The problem at this site is how to cover a greasy patch while also satisfying the charges around it. The target, a DUF2249 domain-containing protein from Pseudomonadota, presents aromatic and aliphatic side chains on its helices, flanked by proline-rich loops and a mix of acidic and basic residues. The binder is a nanobody, numbered sequentially along its chain rather than by an antibody scheme. Nothing here has been tested at the bench: all structures and effects on binding are computed.

Target sequence: METLDVRGLPPPEPFERIMAALDVLPAGEALEVLIHREPFPLYDWLRERGWAWTAKREDFSGYEQFRLHIAAAGQTS

Starting nanobody: QVQLQESGGGLVQAGGSLRLSCAASGSKLSLYIVGWYRQAPGKQREFVAISYGGRTSLAGSVKGRFTISRDNAKNTVYLQMNSLEPEDTAVYYCNVMNLFDEYWGQGTQVTVSA

In the starting model, the binder's I33 (CDR1), I50 (CDR2) and M97 (CDR3) cover the target's helical patch of F15, M19 and W45. CDR3 also reaches the target's strand residue I35 and the loop from H36 to P39, while the binder's framework meets target E48 and R49. Each design is compared with the parent sequence, meaning the best one so far.

The first design is L31I/Y32K/I33L/F100V. In CDR1, L31 and Y32 only graze the target's P11/P12 loop and I33 rests on target F15 and M19, while F100 in CDR3 lies along target I35 to P39. Computed binding goes down sharply, and the model cannot place the nanobody reliably. Valine probably covers too little of that loop, but any of the four mutations could be responsible.

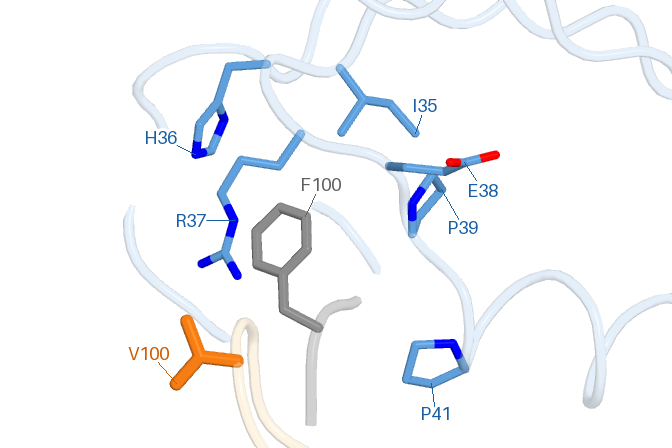
F100V laid onto the parent's pose near target I35 to P39, with the old side chain gray, the new one orange and target residues blue. Dashes in these pictures mark polar contacts in a single prediction; the text follows the consensus of the predictions, so the two can differ.

L31I/Y32H changes only the two CDR1 residues that brush target P11 and P12. The predicted loss is large, again without a dependable pose. Such light contacts do not explain it; one or both residues may help hold CDR1 in shape.

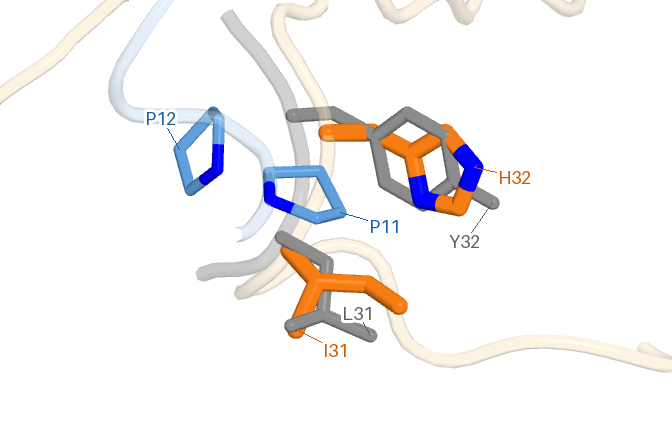
L31I/Y32H beside target P11 and P12.

Next comes Y52V/F100Y/D101E/E102R. Y52 in CDR2 lies against target E16 and M19, F100 covers the I35 to P39 stretch, and D101 skims target P41. E102 also touches P41, with its carboxylate near that of target D44. The modelled interface improves, making this the new parent sequence.

V52 keeps the old contacts and adds target P12, Y100 covers much the same loop, and E101 stays peripheral. R102 forms a salt bridge with target E48, which also gains a hydrogen bond from the binder's framework Y37. Binder R55 picks up target A20, though L99 loses target I18. Trading repulsion for an ion pair is a plausible source of the gain, although it is not isolated.

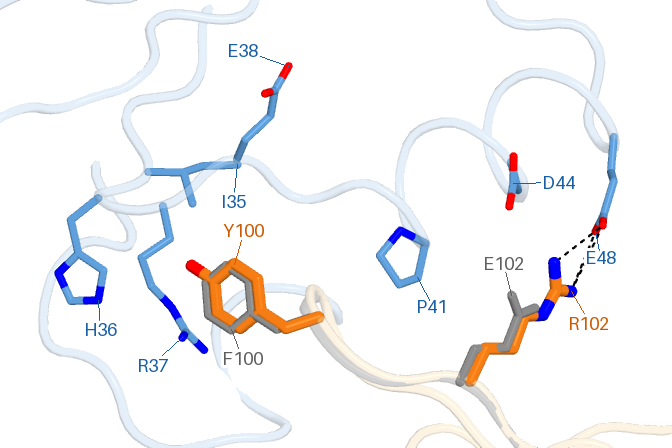
F100Y and E102R with target I35 to E38, P41, D44 and E48.

S30Y/Y32N/I50V/Y100S alters two CDR1 residues at the edge of target P12, along with I50, which sits on target M19 and W45, and Y100, which covers target I35 and R37 to P39. The modelled interaction gets much weaker, and no convincing pose emerges. Shrinking two packing side chains at once may remove too much buried surface, and Y32 has changed as well.

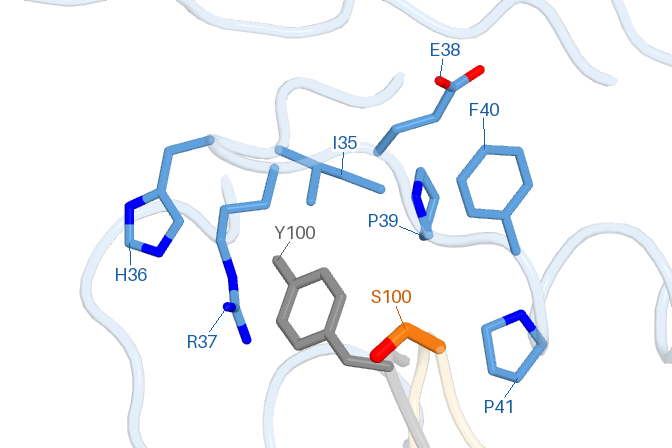
Y100S overlaid on the parent's pose beside target I35 to P41.

I33L/R102E swaps the isoleucine on target F15 and M19 for its isomer and reverses the charge that pairs with target E48. Computed binding goes down. L33 trades M19 for target W45, E102 is back beside target D44, and binder Y37 loses its hydrogen bond. This fits a preference for positive charge near the two target acids, though L33 may contribute.

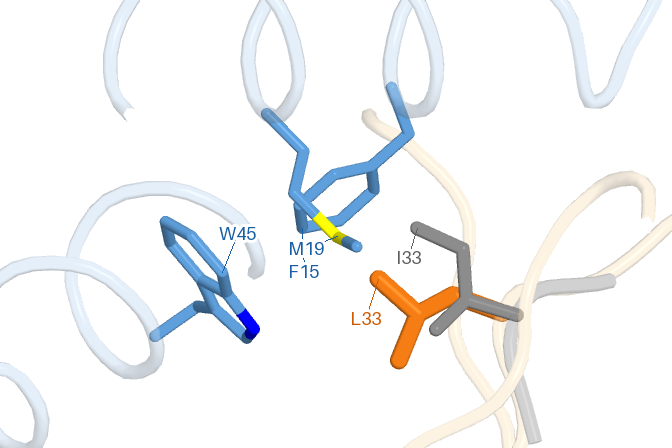
I33L among target F15, M19 and W45.

In Y32L/Y100E, one tyrosine barely reaches target P12 and the other spreads over target I35 and R37 to P39. The modelled interface deteriorates badly, leaving no trustworthy pose. Glutamate might be repelled by target E38 despite the neighboring arginine, but the Y32 mutation is an equally reasonable suspect.

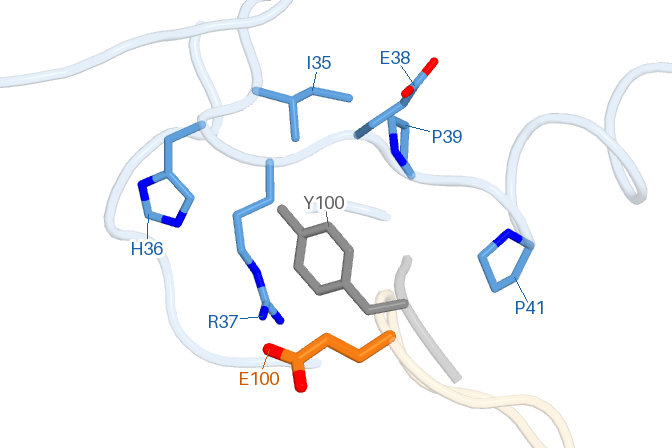
Y100E superimposed on the parent's pose near target R37 and E38.

G53M/N98G/L99G replaces G53, lightly touching target E16, and N98, lightly touching target P11, F15 and P41. It also replaces L99, which nestles among target P14, F15, I35, P39 and L42. The result is a large predicted loss with an uncertain binding mode. Glycine would leave that hydrophobic pocket empty, and two consecutive glycines probably loosen CDR3.

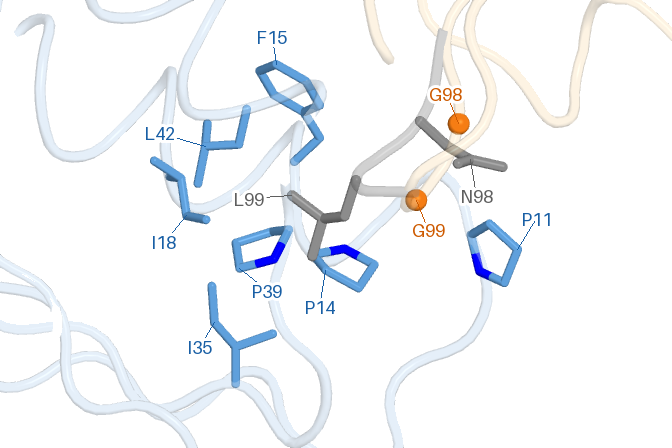
N98G/L99G on the parent's pose, with target P14, F15, I18, I35 and L42.

Y32L/N98L puts leucine at two marginal positions, one by target P12 and the other by target P11, F15 and P41. Computed binding drops steeply and the nanobody finds no reliable placement. The contacts offer little explanation, but every design that changes Y32 has so far fared similarly.

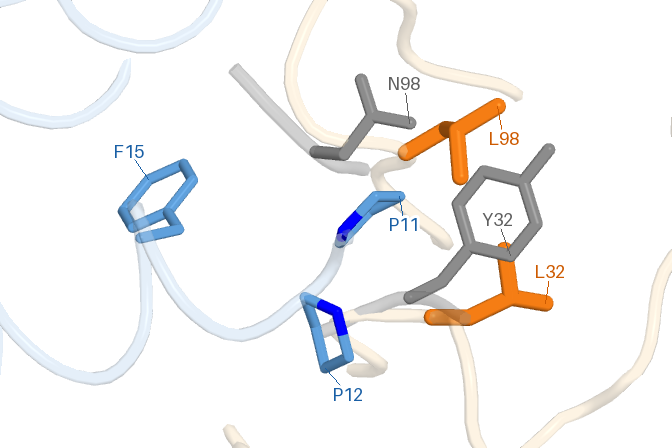
Y32L/N98L laid onto the parent's pose near target P11, P12 and F15.

I33Q/Y100Q introduces amides where isoleucine meets target F15 and M19 and tyrosine meets target I35 and R37 to P39. The modelled interaction gets stronger, and both mutations enter the parent sequence. Q33 keeps only F15, while Q100 lies against target R37 and hydrogen-bonds to its backbone. Binder R55 now reaches target M19, and L99 regains target I18 while giving up P39. A backbone hydrogen bond can apparently stand in for some ring packing, although the credit cannot be divided.

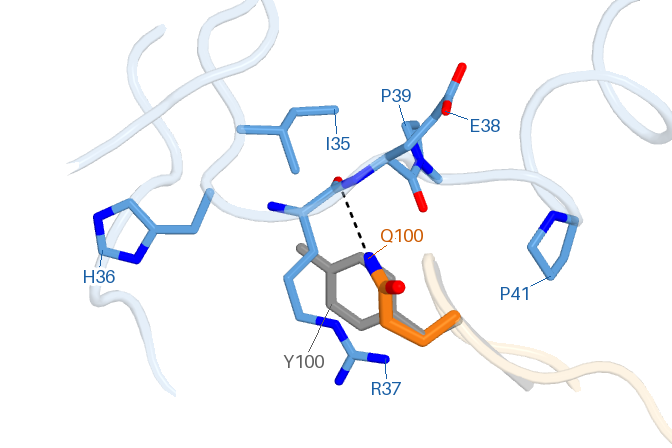
Y100Q beside target R37 and the surrounding loop.

Q33M/R55N/M97W/L99R reaches into all three CDRs. Q33 touches target F15, and R55 runs along target E16, M19 and A20 to a salt bridge with D23. M97 sits among target F15, P41 and W45, and L99 fills the adjacent pocket. There is a heavy predicted loss and no credible pose. Likely costs include a broken ion pair, a crowded tryptophan and a charge in a nonpolar pocket.

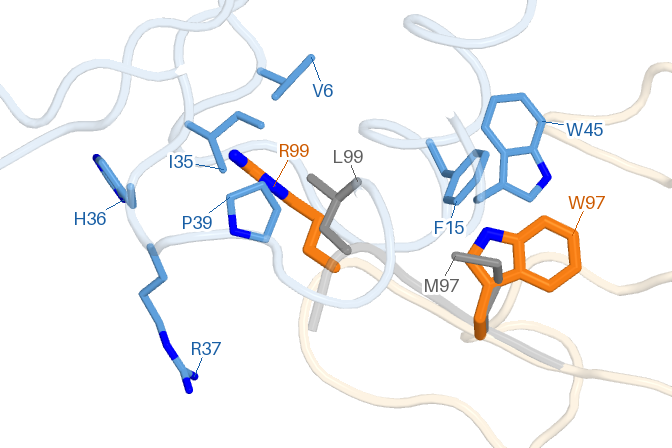
M97W and L99R overlaid on the parent's pose with target F15, I35, P39 and W45.

S30F/Q33R/R55H changes the serine skimming target P12, the glutamine on target F15 and the arginine paired with target D23. The modelled interface deteriorates severely, with no pose to trust. Histidine is shorter than arginine and mostly neutral, so it probably cannot keep the salt bridge, and R33 would bring a charge to the hydrophobic patch.

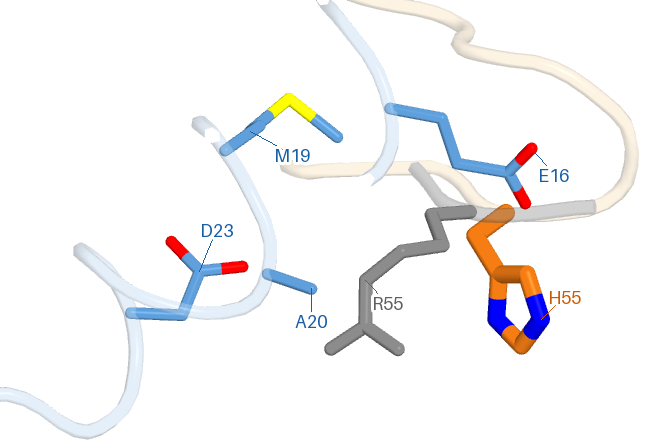
R55H placed on the parent's pose near target E16, M19, A20 and D23.

S30R/L99V pairs a mutation at the fringe of target P12 with one at the leucine contacting target P14, F15, I18, I35 and L42. Here the modelled interaction gets weaker. R30 remains peripheral, while V99 no longer reaches I18 or L42. The pocket seems to need leucine's length as well as its hydrophobicity.

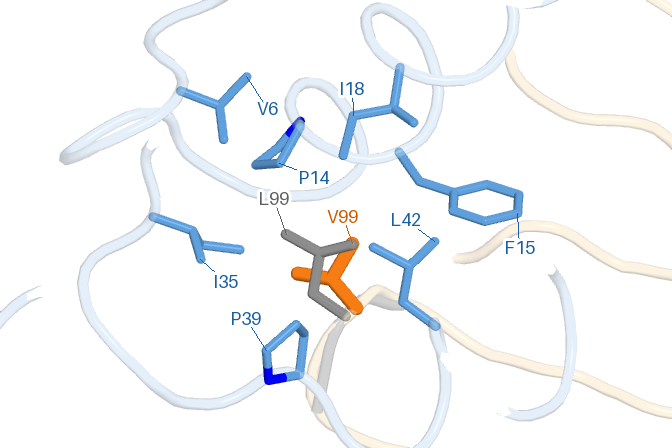
L99V among target P14, F15, I18, I35 and L42.

Y32S/G53R/N98D/E101K involves only light contacts: Y32 with target P12, G53 with P12 and E16, N98 with F15 and P41, and E101 with P41. Computed binding goes far down, and the pose is unresolved. Lost contacts hardly account for this, so disturbed loop conformations or crowding at position 53 are possibilities.

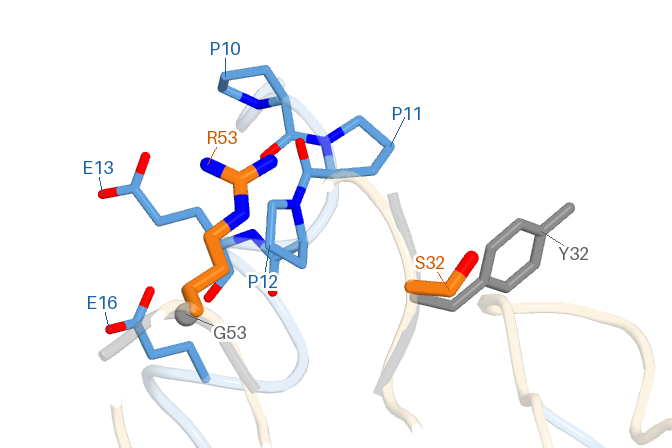
Y32S and G53R laid onto the parent's pose beside target P10 to E13 and E16.

In S30K/L31E/Y32F/E101Q, the replaced L31 rests on target P11, S30 and Y32 graze target P12, and E101 grazes target P41. The predicted loss is large, although a pose survives. All four new residues make only faint contact, L99 loses target I18, and Q100 loses its hydrogen bond to target R37. Changes at the rim may therefore shift how CDR3 is seated.

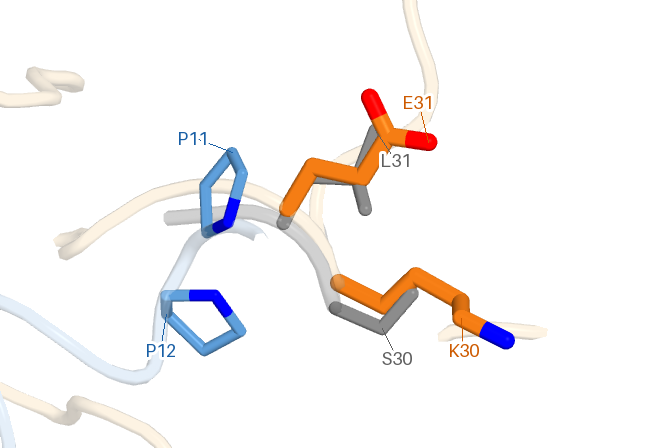
S30K/L31E next to target P11 and P12.

Q33V/S57Y/Q100D replaces the glutamine on target F15, a CDR2 serine just reaching target R49, and the glutamine bonded to the backbone of target R37. The modelled interface deteriorates. Yet V33 adds target M19, Y57 meets target M19 and D23 and hydrogen-bonds to the A20 backbone, and D100 forms a salt bridge with R37. Meanwhile, binder V52 and R55 lose M19, and L99 loses target I18. The new contacts apparently do not repay those they displace.

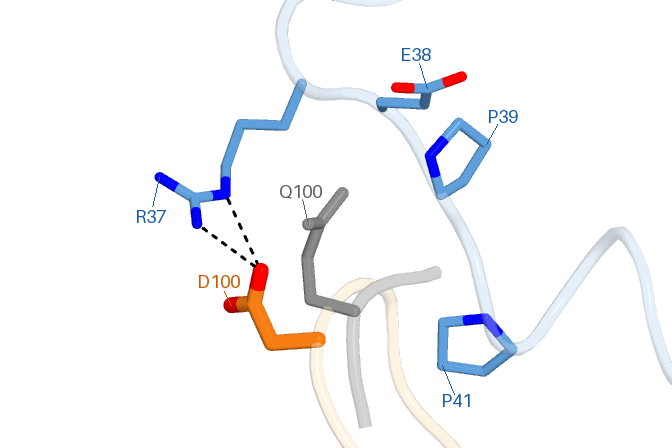
Q100D with target R37, E38, P39 and P41.

G54N/Q100Y changes a CDR2 glycine at the edge of target E16 and the glutamine held against target R37. Computed binding goes up, so this becomes the parent sequence. N54 makes a backbone hydrogen bond with E16, and Y100 again covers target I35 and R37 to P39, though R55 loses target M19 and L99 loses I18. Tyrosine was removed in one gain and restored in another, which suggests that the accompanying mutations matter and that either residue can serve at 100.

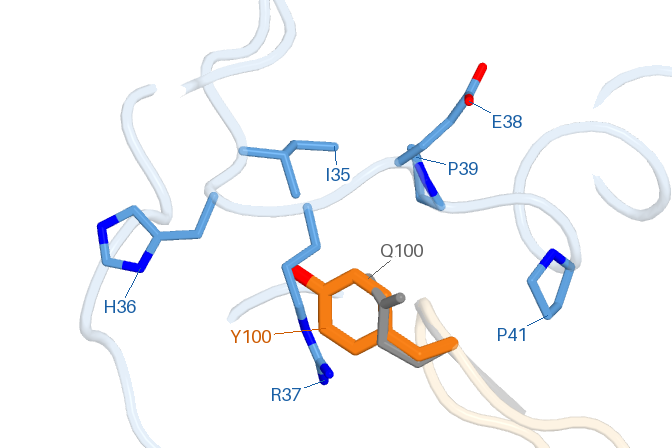
Q100Y along target I35 to P39.

I50V/Y100W/R102L alters the isoleucine on target M19 and W45, the tyrosine on the target loop, and the arginine paired with target E48. The modelled interaction weakens greatly. V50 hardly reaches the helical patch, L102 touches target P41 but cannot pair with E48, and binder Y37 loses its hydrogen bond. W100 keeps most loop contacts and bonds to the target R37 backbone, while L31 regains target P11 and L99 regains I18. Positions 50 and 102 are thus the likelier causes.

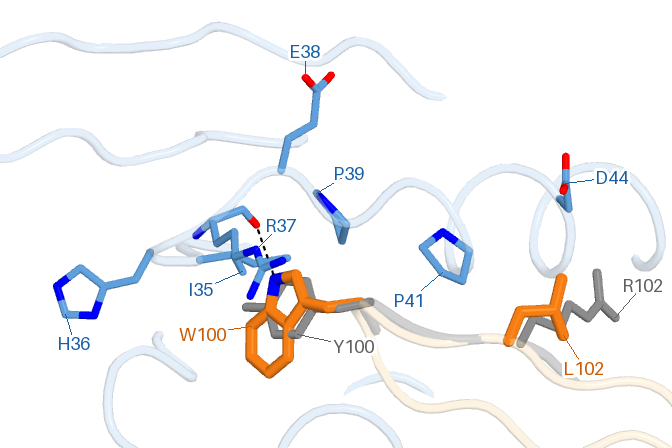
Y100W and R102L near target I35 to P39, P41 and D44.

L99Q/Y100M changes adjacent CDR3 residues, the leucine among target P14, F15, I35 and L42 and the tyrosine over target I35 and R37 to P39. A large predicted loss follows, with no dependable pose. Glutamine probably pays to bury its amide in the nonpolar pocket, and methionine offers neither a ring nor a good hydrogen-bonding group.

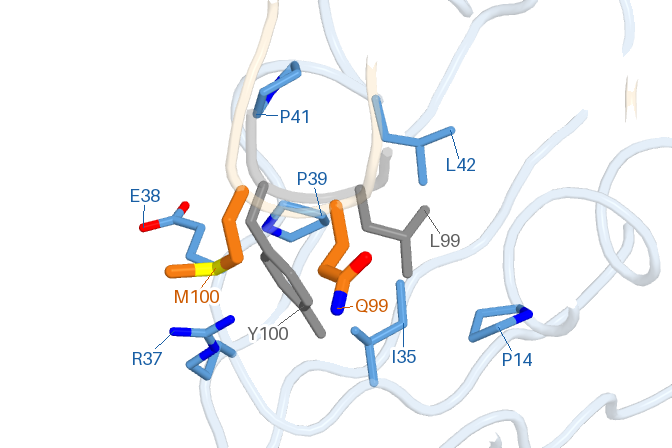
L99Q/Y100M overlaid on the parent's pose with target P14, I35, R37 to P39 and L42.

Q33G/I50L/N98S removes the side chain touching target F15, reshapes the one on target M19 and W45, and shortens one that skims target F15 and P41. The modelled interface improves, and all three mutations are kept. G33 and S98 make little contact, but L50 and V52 now both reach F15. R55 recovers target M19 and L99 recovers I18. Vacating position 33 plausibly lets CDR2 close around F15, though no design tests this alone.

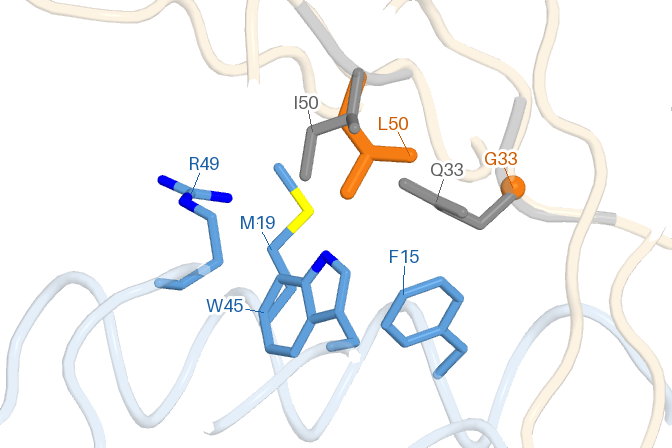
Q33G/I50L with target F15, M19, W45 and R49.

That design is the best overall, with a confidently modelled interface and a large predicted gain over the start. It carries I33G/Y52V/I50L/G54N/N98S/F100Y/D101E/E102R.

Final nanobody: QVQLQESGGGLVQAGGSLRLSCAASGSKLSLYGVGWYRQAPGKQREFVALSVGNRTSLAGSVKGRFTISRDNAKNTVYLQMNSLEPEDTAVYYCNVMSLYERYWGQGTQVTVSA

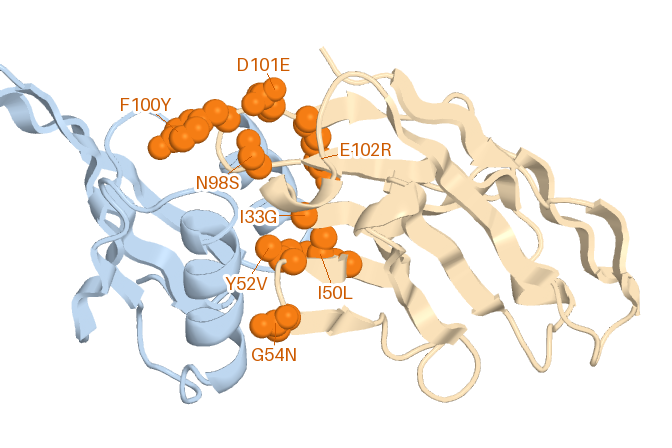
The final complex, with the target pale blue, the binder pale orange and side chains that differ from the start as orange spheres.

The predictions favor an aliphatic center, with binder L50, V52 and M97 covering target F15, M19 and W45, and L99 filling the pocket by target I18, I35 and L42. Position 33 can be as small as glycine when its neighbors cover F15. At position 100, tyrosine spreading over the target's R37 loop or glutamine bonding to its backbone both appear in improved designs.

Around that center, the predictions favor arginines facing target acids, R55 for D23 and R102 for E48. Hydrogen bonds complete the rim, from binder Y37 to target E48, N54 to target E16, and S57 to target R49, where framework F47 also packs.

The things to avoid are a shorter or polar residue at binder position 99, valine at 50, an acid at 102 and the loss of either arginine. L31, Y32 and G53 are also best left alone, since every design changing them brings a large predicted loss despite their modest contacts. Because mutations always come in groups here, these preferences remain inferences from the models.